The target is the FAD assembly factor SdhE from Gammaproteobacteria: MVSDEEINRMRWAARRGMLELDLVLEPFVQSRFATLDEADRIRFKDLMLSEDQDLFAWFMRREQPQDRELALIVKKILDFTHTSPDDR

The starting binder is a nanobody, numbered sequentially along its chain: EVQLQASGGGFVQPGGSLRLSCAASGYTLSTYNTGWFRQAPGKEREFVSAIRSGDSTNTYYADSVKGRFTISRDNSKNTVYLQMNSLRAEDTATYYCAPFPTGVDPYDVDRIKYWGQGTQVTVSS

Here is the predicted structure of the unmutated complex.
Amino acid sequence: MVSDEEINRMRWAARRGMLELDLVLEPFVQSRFATLDEADRIRFKDLMLSEDQDLFAWFMRREQPQDRELALIVKKILDFTHTSPDDR
Amino acid sequence: EVQLQASGGGFVQPGGSLRLSCAASGYTLSTYNTGWFRQAPGKEREFVSAIRSGDSTNTYYADSVKGRFTISRDNSKNTVYLQMNSLRAEDTATYYCAPFPTGVDPYDVDRIKYWGQGTQVTVSS
Repeated sequence: MVSDEEINRMRWAARRGMLELDLVLEPFVQSRFATLDEADRIRFKDLMLSEDQDLFAWFMRREQPQDRELALIVKKILDFTHTSPDDR
Repeated sequence: EVQLQASGGGFVQPGGSLRLSCAASGYTLSTYNTGWFRQAPGKEREFVSAIRSGDSTNTYYADSVKGRFTISRDNSKNTVYLQMNSLRAEDTATYYCAPFPTGVDPYDVDRIKYWGQGTQVTVSS
């Protein structure tokens, strides 16, 4: 089970210091990380190993990751980002 | 090649203080977060504290050390420090510093690939 402390630690760990990326990643961690299955939590942690320029290309310029596992979690983050705050 | 050297350990009485240093080469503190970890005999290596890369003062502490330990950085010396106050016997361990990239959960020690040499801290009553 994912605790509040783990969510807070993941918010700390995932912060990039780039406003565009943080505005995408922080709300996702806050709202969806605890509801991900184990495979997607691992994908998220693997995604965080990526360089900021790659993350920017995937989230802001909508380029596709070459890695299929990364593409799966990127899609979930983008789907969340396009979801109304009321429906999150 | 990435090299880290932890130093400053020693013997101290309970309630005492020590300051550990982690001098890094082969990478810059502006690029990687830096964490302190410790390992007591017969136990797994555990997270102690971390400081975010760059000029950030953003820090994170394990619950067991909050309020007693302070992590800090001197970018001009490429060195990270751990000020340990109010030391207890359970703080006895070998202390390590390690760089880790943004996004890595420091509790996932298997994702941390480069470890410095450790420095022994012994708190003896």

All structures and outcomes here are a model's predictions, plausible but untested by experiment.

## Variant 1

What does Asp105Ile, in the binder's CDR3, do to the starting design?

Prediction: The change is computed to be unfavorable, so the starting design remains the reference, the best so far. Asp105 lies near the like-charged target Glu6, but rests against target Arg9 and Met10 and forms a salt bridge with Arg9. The variant cannot be placed reliably; the missing charge is a plausible cause.

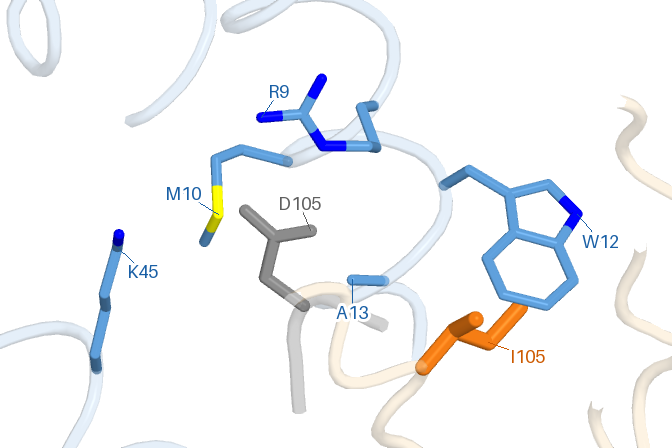
Asp105Ile laid onto the reference pose near target Arg9, Met10 and Lys45, with the old side chain gray, the new one orange and target residues blue. Here and below, any dashes link polar atoms that lie close in one sampled model; the text follows the consensus of the predictions, so the two can differ.

## Variant 2

Arg52Lys keeps a positive charge in CDR2. Does the swap matter?

Prediction: This variant is more likely to bind, by the model, and becomes the reference. Arg52 hydrogen bonds to the backbone of target Trp12 and Arg15. Lysine keeps those bonds and adds the Ala13 backbone, suggesting that its compact amine fits better there. That apparently outweighs losing both the packing against Arg15 and binder Asn58's hydrogen bond to Trp12.

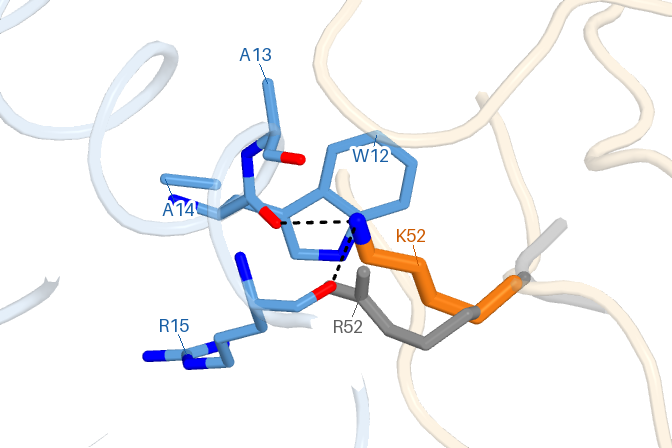
Arg52Lys beside target Trp12, Ala13 and Arg15.

## Variant 3

How does Arg111Leu, which removes a charge from CDR3, fare?

Prediction: It is a predicted gain and is carried forward. Arg111's salt bridge with target Asp46 disappears, and leucine makes no lasting target contact. The benefit may be indirect: binder Tyr60 gains a hydrogen bond to the target's Arg9 backbone, and binder Asp105 gains a salt bridge with target Lys45.

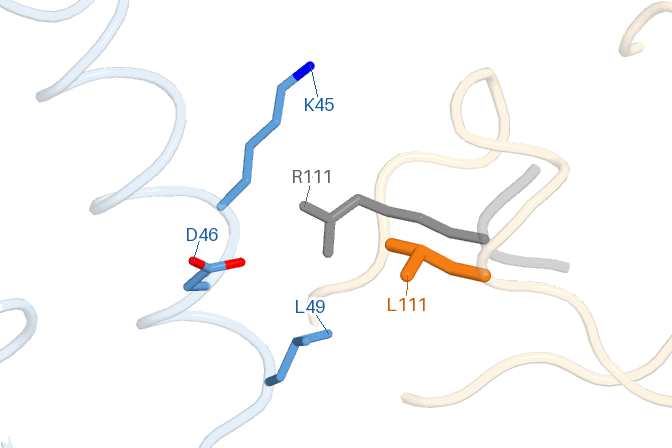
Arg111Leu with target Lys45, Asp46 and Leu49.

## Variant 4

What follows when Pro106Asp adds an acid to CDR3?

Prediction: The change is predicted to be strongly deleterious and is dropped. Pro106 sits against target Arg9 and Trp12, whereas the variant has no dependable pose. Proline probably supplies a nonpolar surface and a constrained backbone that aspartate cannot, even with an arginine nearby to attract it.

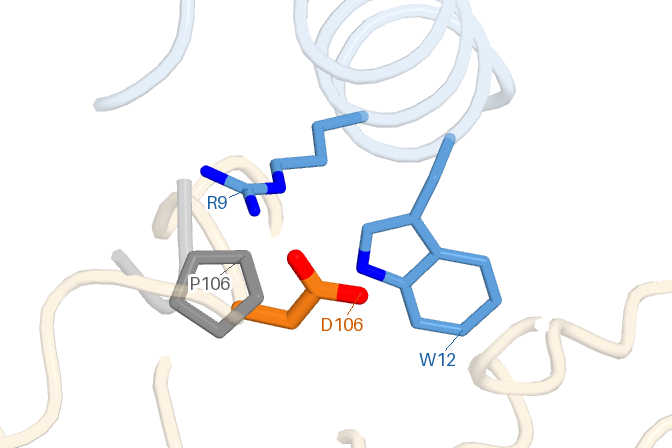
Pro106Asp next to target Arg9 and Trp12.

## Variant 5

Tyr107Phe removes a hydroxyl from CDR3. What is the effect?

Prediction: The result is a predicted loss, and tyrosine stays. Either ring lies against target Arg9, but only tyrosine hydrogen bonds to target Glu5. That bond likely accounts for the difference.

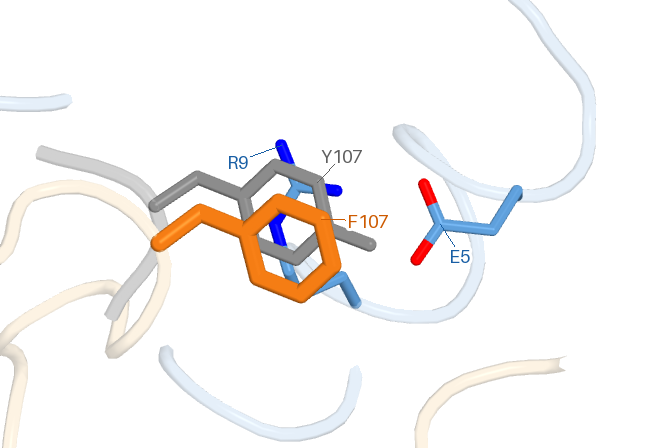
Tyr107Phe with target Glu5 and Arg9.

## Variant 6

What does Asn58Asp, an amide-to-acid change in CDR2, do?

Prediction: It is computed to be favorable and joins the reference. In the preceding reference, Asn58 hydrogen bonds to target Trp12 and Arg15. Aspartate still bonds to Trp12, adds a backbone hydrogen bond with it and forms a salt bridge with Arg15. It seems to supply a complementary charge with little change in shape.

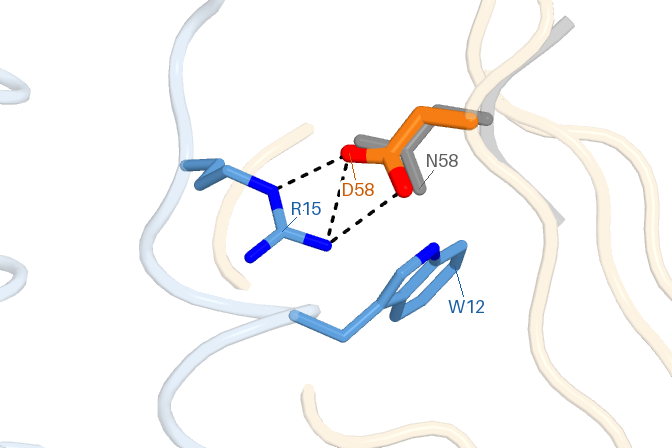
Asn58Asp beside target Trp12 and Arg15.

## Variant 7

How does CDR3 respond to the extra methyl group of Gly103Ala?

Prediction: The variant is far less likely to bind, by the model, so glycine is kept. Gly103 only grazes target Ala13, Arg16 and Met48, yet with alanine the model finds no convincing arrangement. Those light contacts explain little; the loop may need glycine's small size or backbone freedom.

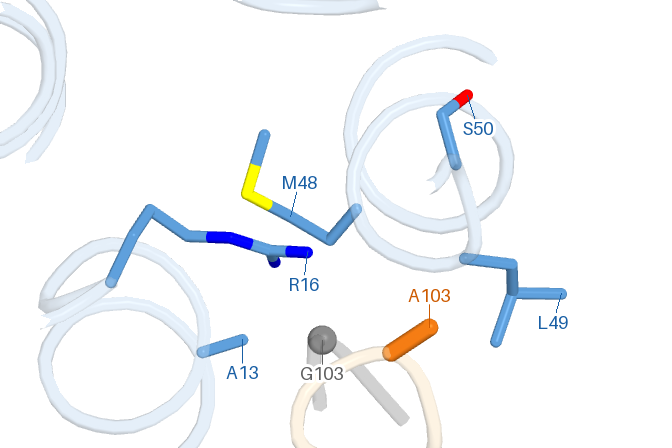
Gly103Ala near target Ala13, Arg16 and Met48.

## Variant 8

Asp108Leu makes a CDR3 position hydrophobic. What happens?

Prediction: A large predicted loss leaves the reference unchanged. Asp108 forms a salt bridge with target Lys45, while leucine finds no stable partner. Binder Asp105 also loses its bridge to Lys45 and lies near the like-charged target Glu6, and binder Tyr60 loses its bond to the target's Glu5 backbone. Asp108 may therefore steady a wider polar network.

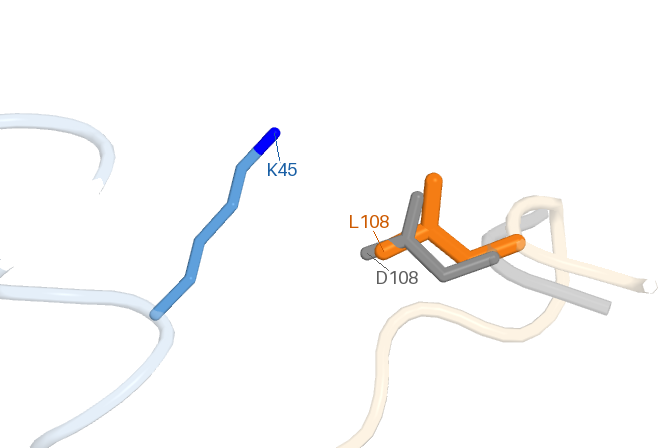
Asp108Leu with target Lys45.

## Variant 9

What is the effect of Asn33Val in CDR1?

Prediction: It is predicted to be beneficial, giving a new reference. Asn33 hardly reaches target Trp12, whereas valine packs against it. A branched, nonpolar side chain is probably a better neighbor for the indole ring than a polar amide.

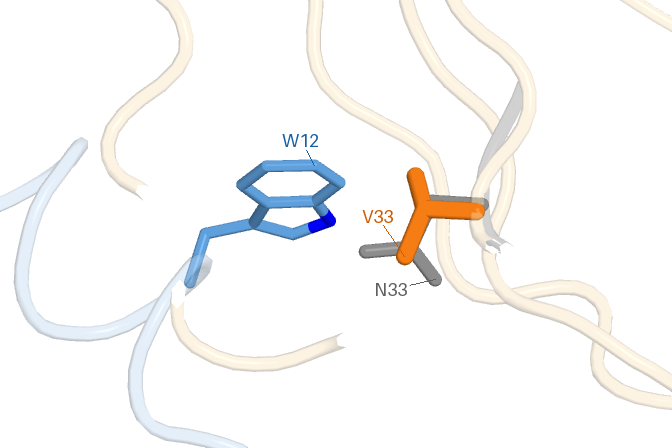
Asn33Val next to target Trp12.

## Variant 10

How does Lys52Asn, with its shorter, neutral CDR2 side chain, compare?

Prediction: The change is computed to be unfavorable, and lysine stays. Lys52 hydrogen bonds to the backbone of target Trp12, Ala13 and Arg15. Asparagine merely brushes Trp12 and Arg15, presumably for lack of reach. Binder Asp58 gains packing against Arg15, but binder Thr59 loses its backbone hydrogen bond with Trp12.

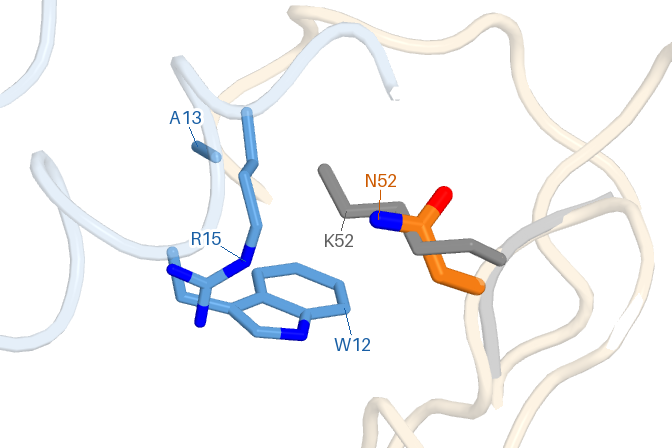
Lys52Asn with target Trp12, Ala13 and Arg15.

## Variant 11

What happens when Gly103Trp places a large ring in CDR3?

Prediction: It is predicted to be strongly deleterious and is set aside. In the current reference, Gly103 makes a backbone-to-backbone hydrogen bond with target Ala13. Tryptophan, like alanine, yields no reliable pose, suggesting that this close approach leaves little room for a side chain.

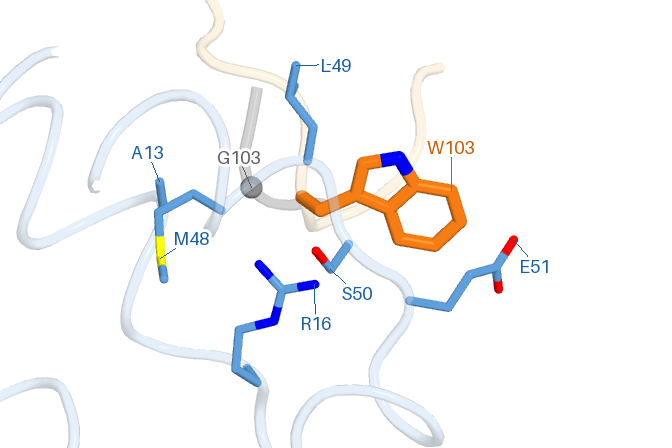
Gly103Trp near target Ala13, Arg16, Met48 and Leu49.

## Variant 12

Pro106Ala keeps this CDR3 position small and nonpolar. How does it fare?

Prediction: By the model, the variant is much less likely to bind, and proline remains. Alanine gives up proline's packing against target Arg9 and Trp12. Binder Lys52 loses its bond to the target's Ala13 backbone, and binder Tyr60 its bonds to target Glu5, which now has binder Asp63 nearby. Binder Asp58 gains packing on Trp12, apparently too little to compensate. Proline's ring may help position the wider interface.

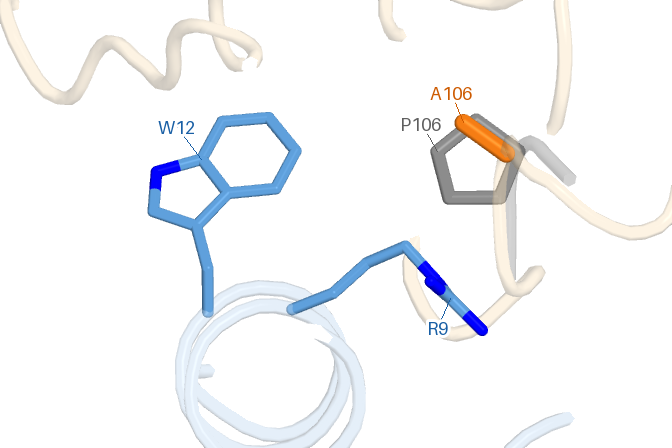
Pro106Ala beside target Arg9 and Trp12.

## Variant 13

What does Val33Pro do in CDR1?

Prediction: It brings a large predicted loss, so valine is retained. Proline does not maintain valine's contact with target Trp12. Hydrogen bonds also vanish between binder Tyr60 and target Arg9, binder Gly103 and target Ala13, and binder Tyr107 and target Glu5. Proline's restricted backbone may disturb how the loops sit together.

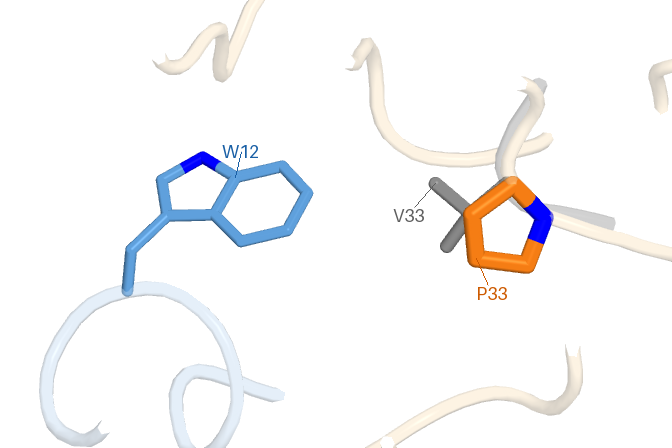
Val33Pro with target Trp12.

## Variant 14

Lys52Asp reverses a charge in CDR2. What is the result?

Prediction: The change is computed to be highly unfavorable and is discarded. Lysine bonds to the target backbone at Trp12, Ala13 and Arg15, while the aspartate variant cannot be placed with confidence. A short carboxylate cannot donate hydrogen bonds to backbone carbonyls and may repel them.

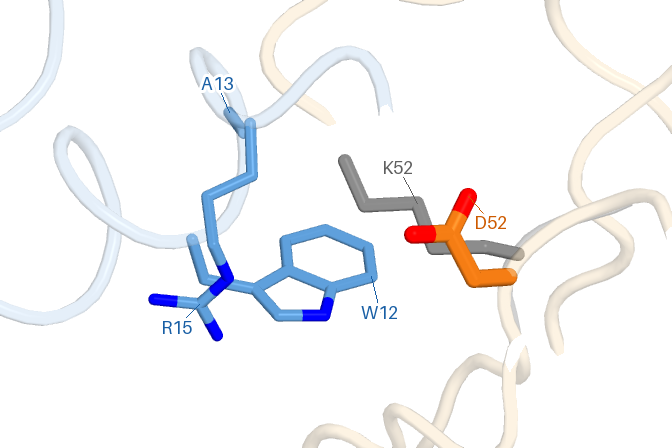
Lys52Asp laid onto the reference pose, with target Trp12, Ala13 and Arg15.

## Variant 15

What comes of Thr102Ser, which trims a methyl group from CDR3?

Prediction: It is predicted to be deleterious, and threonine stays. Thr102 leans on target Arg16; serine instead hydrogen bonds to the target's Arg15 backbone. The new bond seems to be worth less than the packing it replaces.

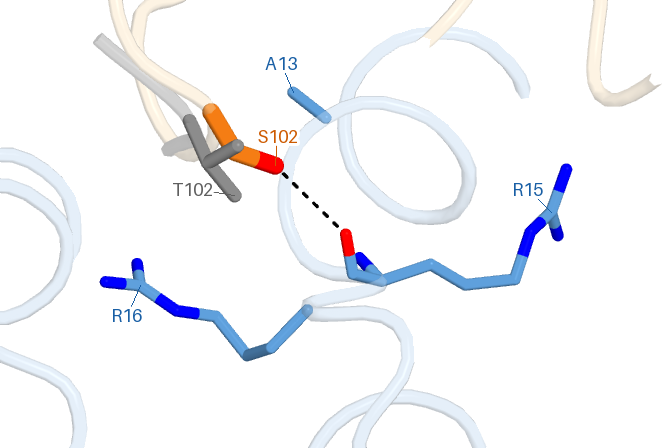
Thr102Ser near target Ala13, Arg15 and Arg16.

## Variant 16

How does Asp105Ile in CDR3 fare against the current reference?

Prediction: This time the predicted loss is large, and aspartate is kept. Isoleucine packs against target Arg9, Met10 and Lys45 but cannot make Asp105's salt bridges to Arg9 and Lys45. Binder Lys52 and Gly103 also lose their hydrogen bonds to target Ala13, and binder Tyr60 loses a bond to target Glu5. Packing alone appears unable to replace charge pairing here.

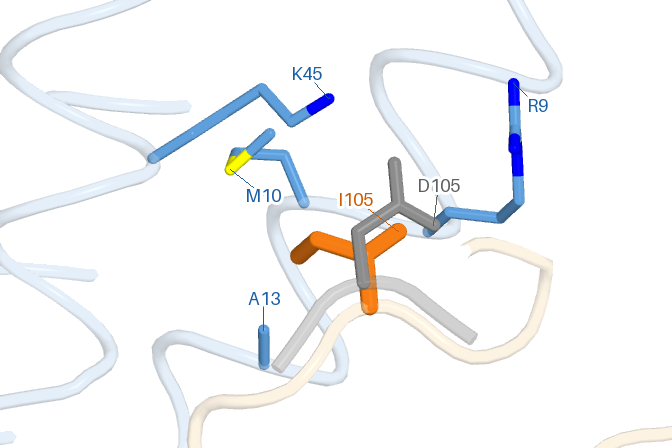
Asp105Ile with target Arg9, Met10, Ala13 and Lys45.

## Variant 17

What if Asp105Tyr puts an aromatic ring at that CDR3 position?

Prediction: The variant is far less likely to bind, by the model, and the reference stands. Tyrosine lies against target Arg9 and Trp12, aspartate's salt bridges are gone, and the binder shifts. Binder Thr102 and Val104 gain backbone hydrogen bonds with Trp12, and binder Asp108 pairs with Arg9. However, binder Asp58 and Thr59 lose their bonds to Trp12, as does binder Lys52 to target Ala13. The acid probably helps hold the binder in register.

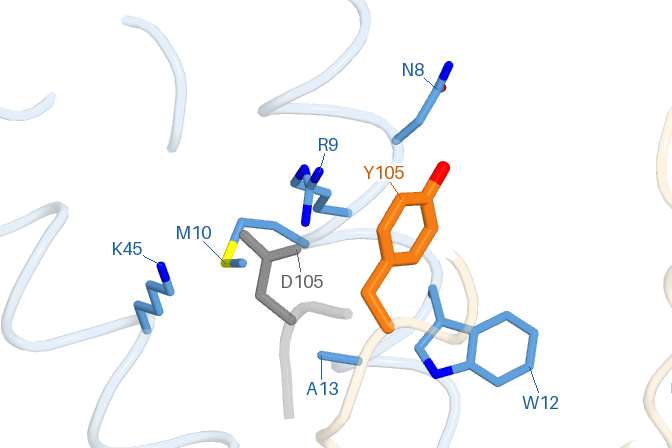
Asp105Tyr among target Arg9, Met10, Trp12 and Lys45.

## The resulting design

The best design overall is Variant 9, which carries Asn33Val/Arg52Lys/Asn58Asp/Arg111Leu. By the model, it is far more likely to bind than the starting nanobody, and its interface is predicted with confidence.

Its sequence is: EVQLQASGGGFVQPGGSLRLSCAASGYTLSTYVTGWFRQAPGKEREFVSAIKSGDSTDTYYADSVKGRFTISRDNSKNTVYLQMNSLRAEDTATYYCAPFPTGVDPYDVDLIKYWGQGTQVTVSS

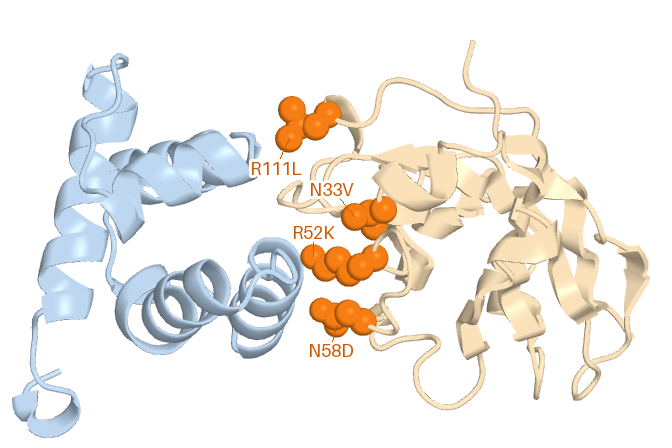
The whole final complex, with the target pale blue, the binder pale orange and side chains that differ from the start as orange spheres.

## What SdhE wants from a binder

The predictions favor surrounding target Trp12 with nonpolar surface, supplied by binder Val33, Ala50, Tyr60 and Pro106. Beside it, they favor a long hydrogen bond donor at binder position 52, with lysine the best of those tried, to reach the target backbone at Trp12, Ala13 and Arg15.

They also favor well-placed acids facing the target's basic residues: binder Asp58 for Arg15, Asp105 for Arg9 and Lys45, and Asp108 for Lys45. Binder Tyr60 and Tyr107 provide hydrogen bonds to target Glu5, and binder Thr102 packs against target Arg16. Not every salt bridge is needed, since leucine is preferred to arginine at binder position 111.

In the binder, the predictions argue against adding a side chain at Gly103, replacing Pro106, introducing proline at 33, using a short or acidic residue at 52, or exchanging the acids at 105 and 108 for hydrophobic groups. Even trimming the methyl of Thr102 or the hydroxyl of Tyr107 carries a predicted cost.